The target is a DUF503 domain-containing protein from Actinomycetota.

Target sequence: MSSGDGRVHFGVARVDLHLPGVDSLKGKRALLNRAKSALGNELGVSVAEVGEQERWQRAVLGVAVAASSATGVDRVLDRITAVLERDPRVVVLGRADLADTLDADASGLPPLP

Starting binder: SRRRLRLKQLSEEQAKDVQRIVNEYMEEFGLEPVPPDFGTREEVIESVRRSMAEIAEYLAARR

In silico complex, binder last:
């Protein structure tokens, strides 16, 4: 099934977390797996751990999304913190967000299928 | 108010950080990641752009 107008709309967020109450790496892993699942299920994003692996109460998540419109990307990125903080064991300390759109001509990418 | 950065606004280090995040997703989808320590700032930004397009095409094909 072909899609869109040849444009790629995407976003990336780097999300710094505090995990108060975590007292082991095992507990951290379980909590982060739950958080990653919540983001995937609620928002349809891809999520990876990208920092602070050695600290029990800190984590950095990388989040990526692609959508059919720039507004769609913004809507998803805007919901990340609320989805994560439904779990009171997770506190968002800060974020760095990127959102952009690629034209097939400007990016050198092949045309959409 | 908070505004989102665009690719052309990224510093070299920010672009490398973004490529690392994008590489994790590429690996999850079986796509080939791109080493972020290669090239000029502009080349890293172009690599991010290409990587995101690849991910978007992968996701569209699975619809």
């Amino acid at each position: 099934m072909s899609s869109g107008d040849g444009r790629v709309h995407f976003g990336v967020a780097r999300v710094d977390l505090h995990l108060p109450g975590v007292d082991s790496l095992k507990g951290k892993r379980a909590l982060l797996n739950r958080a990653k699942s919540a983001l995937g299920n609620e928002l349809g994003v891809s999520v990876a751990e990208v920092g602070e692996q050695e600290r029990w109460q800190r984590a950095v998540l990388g989040v990526a999304v692609a959508a059919s419109s720039a507004t769609g990307v913004d809507r998803v990125l805007d919901r990340i913190t609320a989805v994560l903080e439904r779990d009171p064991r997770v506190v968002v300390l800060g974020r760095a967000d990127l959102a952009d759109t690629l034209d097939a001509d400007a990016s050198g990418l092949p045309p959409l299928p | 108010s908070r505004r989102r950065l665009r690719l052309k606004q990224l510093s070299e280090e920010q672009a490398k950080d973004v490529q690392r995040i994008v590489n994790e997703y590429m690996e999850e989808f079986g796509l080939e990641p791109v080493p972020p320590d290669f090239g000029t700032r502009e080349e890293v930004i172009e690599s991010v752009r290409r990587s995101m397009a690849e991910i978007a095409e992968y996701l569209a094909a699975r619809r």

All structures and binding outcomes here are computed predictions, not measurements.

Problem: Our template, the best design so far, is the starting binder. Does the swap L10→H reduce its binding to the target?

Solution: Yes, predicted binding falls sharply. The binder's loop residue L10 rests against L98 on a target strand, whereas the histidine variant finds no reliable pose. A polar ring probably suits this greasy contact poorly.

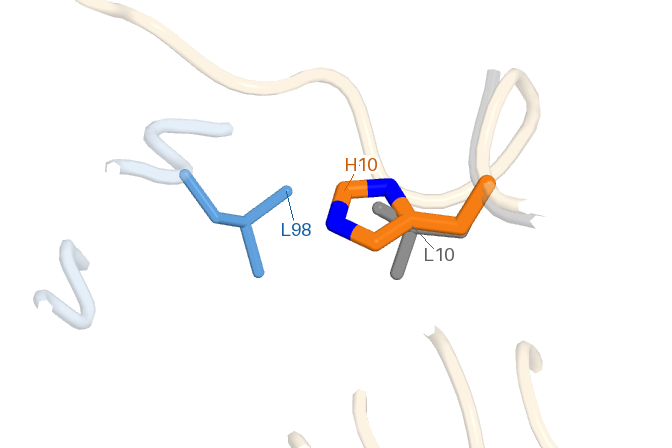
L10→H overlaid on the template's pose beside target L98, with the old side chain gray, the new one orange and target residues blue. Dashes in these pictures mark polar contacts in a single prediction; the text goes by what most predictions agree on, which may be fewer bonds.

Problem: Is R6→M an upgrade?

Solution: No, a predicted downgrade. R6, in the same loop, lies against the target's D100, and with methionine the binder cannot be placed confidently. Losing a positive charge beside an acid may be the cause.

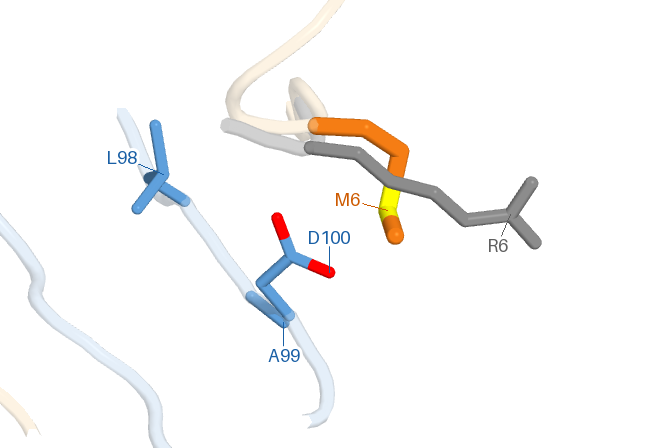
R6→M near target L98, A99 and D100.

Problem: I need a binder at least as good as the template. Does A60→L clear that bar?

Solution: No, it is predicted to fall short. A60, in the binder's second helix, has no lasting target contact, and the variant's pose is uncertain, so contacts offer no explanation.

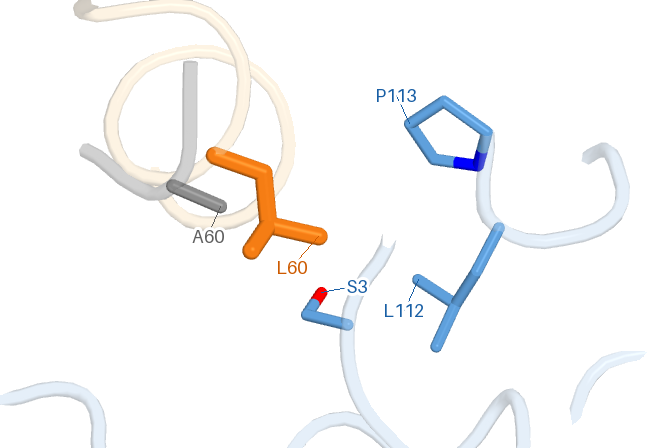
A60→L overlaid on the template's pose, with target S3, L112 and P113.

Problem: Does R4→H weaken the interaction?

Solution: Yes, the modelled interaction is much weaker. Although close to the target's positive R95, the loop residue R4 forms salt bridges with target D74, D78 and D97 and leans on L77 and A99. The variant has no dependable pose. Histidine, shorter and mostly neutral, presumably cannot serve this acidic cluster.

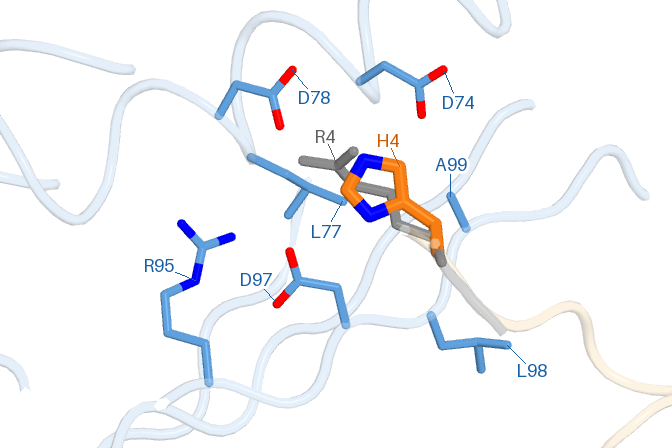
R4→H among target D74, L77, D78, R95 and D97.

Problem: So if I introduce R6→Q, does binding go down?

Solution: Yes, it drops steeply in the prediction, again without a trustworthy pose. Greasy methionine and polar glutamine both fare worse than arginine, suggesting that charge matters beside the target's D100.

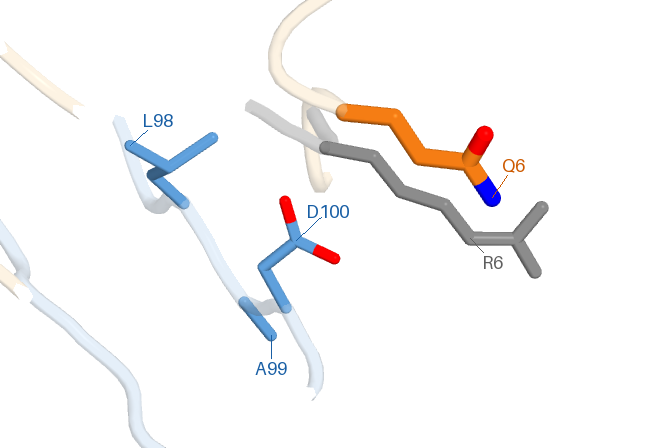
R6→Q near target L98, A99 and D100.

Problem: Is complex formation favoured or disfavoured by F29→D?

Solution: Strongly disfavoured, as computed. F29, in the first helix, only grazes the target's S46, yet the variant has no convincing pose. So faint a contact explains little; perhaps the ring also supports the binder's fold.

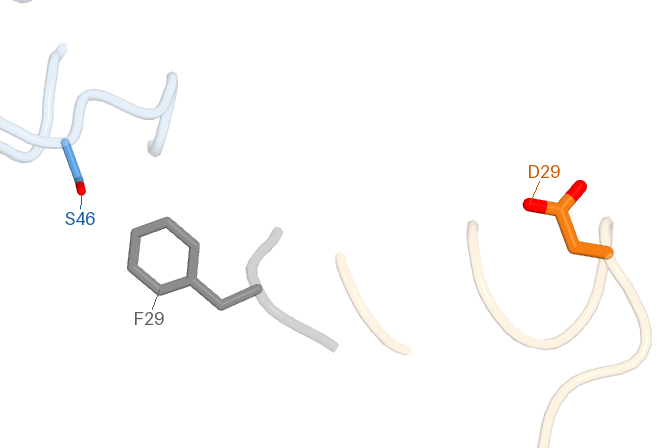
F29→D overlaid on the template's pose beside target S46.

Problem: Does L59→Q reduce binding?

Solution: No, it increases predicted binding, and this variant becomes the template. Both side chains merely brush the target's A66 from the second helix. Glutamine offers hydrogen-bonding groups, but the contacts here do not explain the gain.

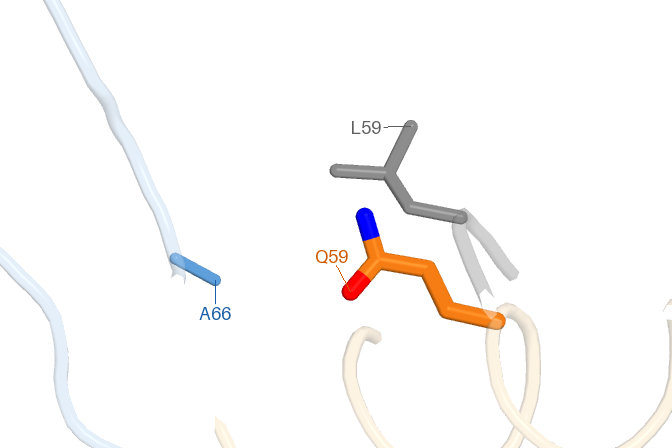
L59→Q beside target A66.

Problem: Is Y25→M an upgrade?

Solution: No, more of a predicted sidegrade, so Y25 stays. From the first helix, tyrosine contacts the target's S46 and A64; methionine covers A48, G62, V63 and A64 in a shifted pose. Binder E24 reaches target V50, and binder E28 meets target A48 and forms a salt bridge with K36. However, binder L10 leaves target L98, and binder I21 leaves target V12 and G62. Gains and losses appear to cancel.

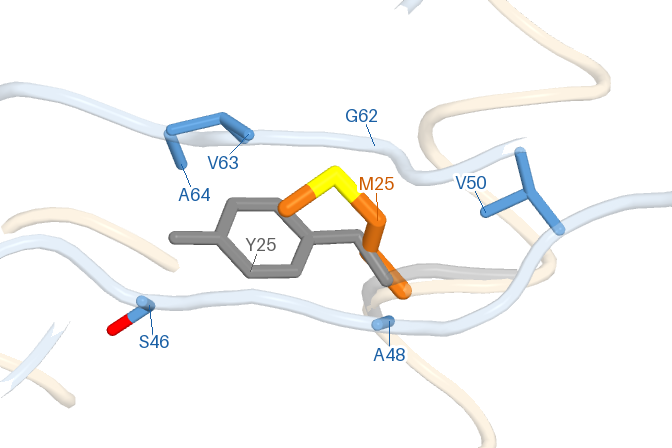
Y25→M, with the old binder overlaid on the new pose, near target S46, A48, G62 and A64.

Problem: Does L10→N at least match the template?

Solution: No, it is predicted to fall far short. As with histidine, no credible pose replaces the one holding leucine against the target's L98. This contact seems to need a hydrophobic partner.

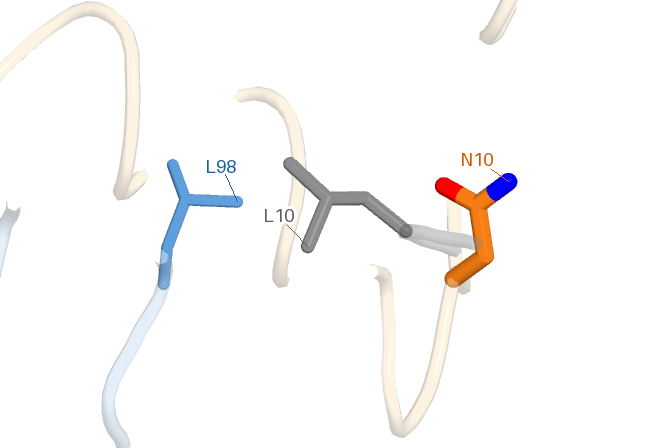
L10→N overlaid on the template's pose beside target L98.

Problem: Does R4→A weaken the interaction?

Solution: Yes, it weakens the modelled interaction. Alanine touches the target's D97, L98 and A99, but arginine's salt bridges vanish, and binder M52 loses target L102. As with histidine, the missing charge is the likely cost.

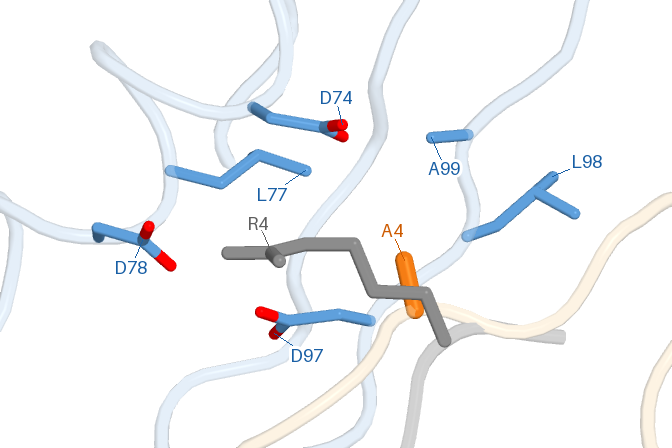
R4→A among target D74, D78, D97, L98 and A99.

Problem: So if I introduce L5→I, does binding go down?

Solution: Yes, predicted binding drops. This loop position keeps its backbone hydrogen bonds with the target's D97 and A99, and isoleucine even adds contact with target L98. The contacts leave the decline unexplained.

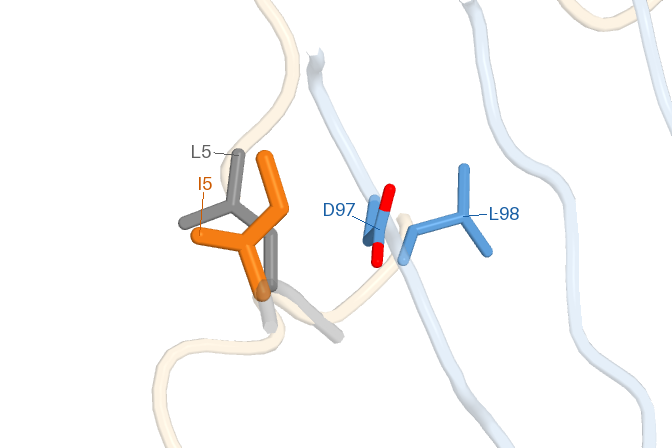
L5→I beside target D97 and L98.

Problem: Is complex formation favoured or disfavoured by I21→V?

Solution: Disfavoured, in the model. I21, in the first helix, sits on the target's V12 and G62; valine retains both and adds V50. The smaller side chain may fill the space less snugly, though no lost contact shows it.

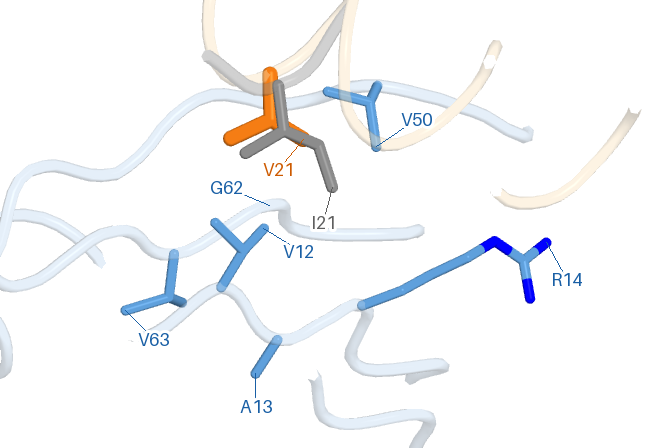
I21→V near target V12, V50 and G62.

Problem: Does Y25→I reduce binding?

Solution: No, predicted binding rises greatly, giving a new template. Isoleucine keeps tyrosine's contacts with the target's S46 and A64 and adds A48, G62 and V63. Elsewhere, binder R20 hydrogen-bonds to the backbone of target V50, binder V22 meets target V12, and binder E24 trades target A48 for V50, while binder I21 loses target V12 and G62.

A compact, branched side chain probably nestles well against these small strand residues. Methionine reaches much the same patch without a gain, so shape seems to matter as well as greasiness.

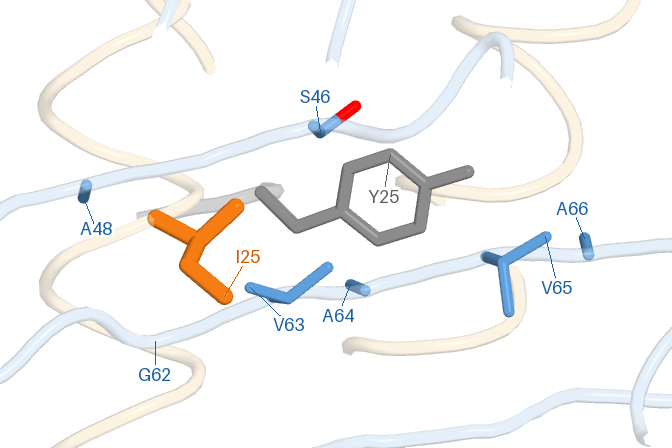
Y25→I against target S46, A48, G62, V63 and A64.

Problem: Is V22→I an upgrade?

Solution: Yes, a predicted upgrade, and it joins the template. Both residues contact the target's V12 from the first helix. The extra carbon may improve that hydrophobic fit, and the gain comes despite binder R20 losing its hydrogen bond to target V50.

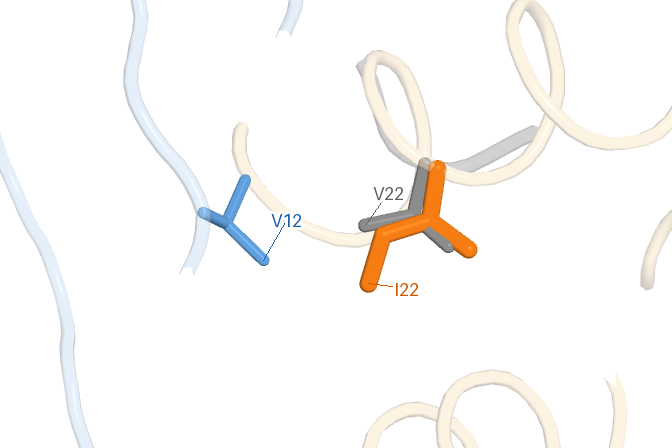
V22→I beside target V12.

Problem: I need to keep up with this template. Does Q59→D clear that bar?

Solution: No, it is predicted to miss by a wide margin. In the current template, Q59 hydrogen-bonds to the target's S46 and the backbone of A64 and A66, and rests on V65. Aspartate scarcely reaches S46. Binder I25 also loses target S46 and G62, and binder E28 loses target A48. Aspartate is shorter and cannot donate hydrogen bonds, which likely undoes the network.

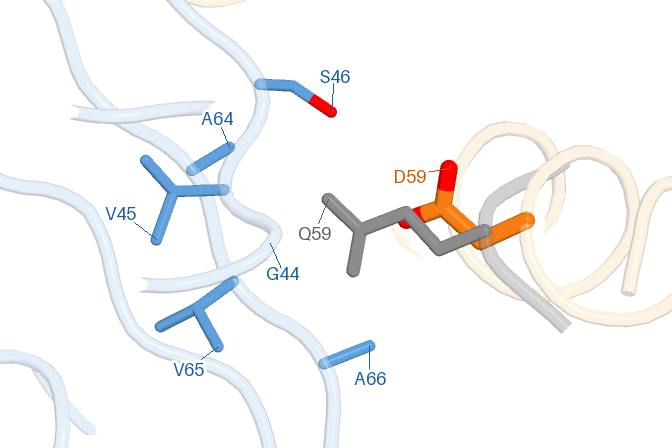
Q59→D near target S46, A64, V65 and A66.

Problem: Does L5→K weaken the interaction?

Solution: No, the modelled interaction is essentially unaffected, and L5 stays. The backbone hydrogen bond to the target's A99 survives and that to D97 goes, while binder R6 gains a salt bridge with target D100, possibly compensating. Since lysine is tolerated and isoleucine loses ground, branching near the backbone may be unwelcome here.

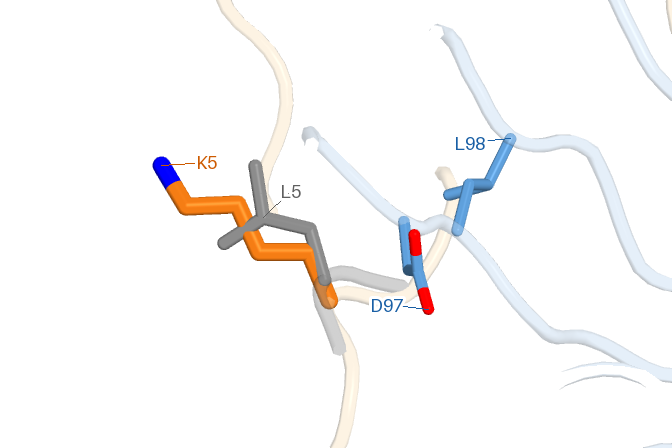
L5→K beside target D97 and L98.

Problem: So if I introduce E46→D, does binding go down?

Solution: No, predicted binding holds steady, and E46 stays. Neither acid makes a persistent target contact from the second helix, which fits the indifference.

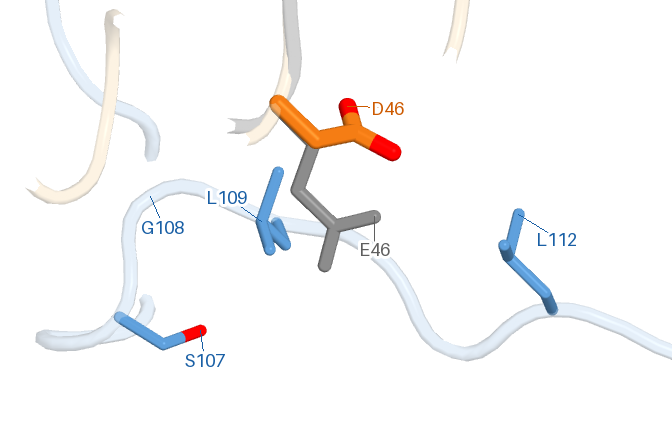
E46→D with target S107, G108, L109 and L112.

The best design carries L59→Q, Y25→I and V22→I. It is predicted to bind far better than the start, with a confidently modelled interface.

Final binder: SRRRLRLKQLSEEQAKDVQRIINEIMEEFGLEPVPPDFGTREEVIESVRRSMAEIAEYQAARR

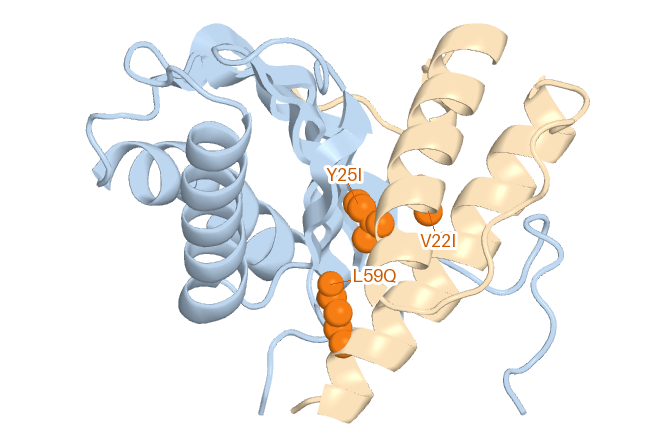
The final complex, target pale blue and binder pale orange, with side chains that differ from the start as orange spheres.

What does this target want? In the binder's opening loop, the predictions favour arginine at 4 for the target's D74, D78 and D97, arginine at 6 near target D100, and leucine at 10 against target L98. Position 5 pairs with the target through its backbone and accepts leucine or lysine; binder L7, never varied, contacts target F10, L98 and D100.

Along the helices, they favour isoleucine at 21, 22 and 25 against the target's strands, with 22 on V12 and 25 on the patch around A48 and A64. They also favour phenylalanine at 29 beside target S46 and V47, and glutamine at 59 to hydrogen-bond with target S46 and nearby backbone.

They discourage removing the charge at 4 or 6, polar residues at 10, isoleucine at 5, valine at 21, aspartate at 29 or 59, and leucine at 60.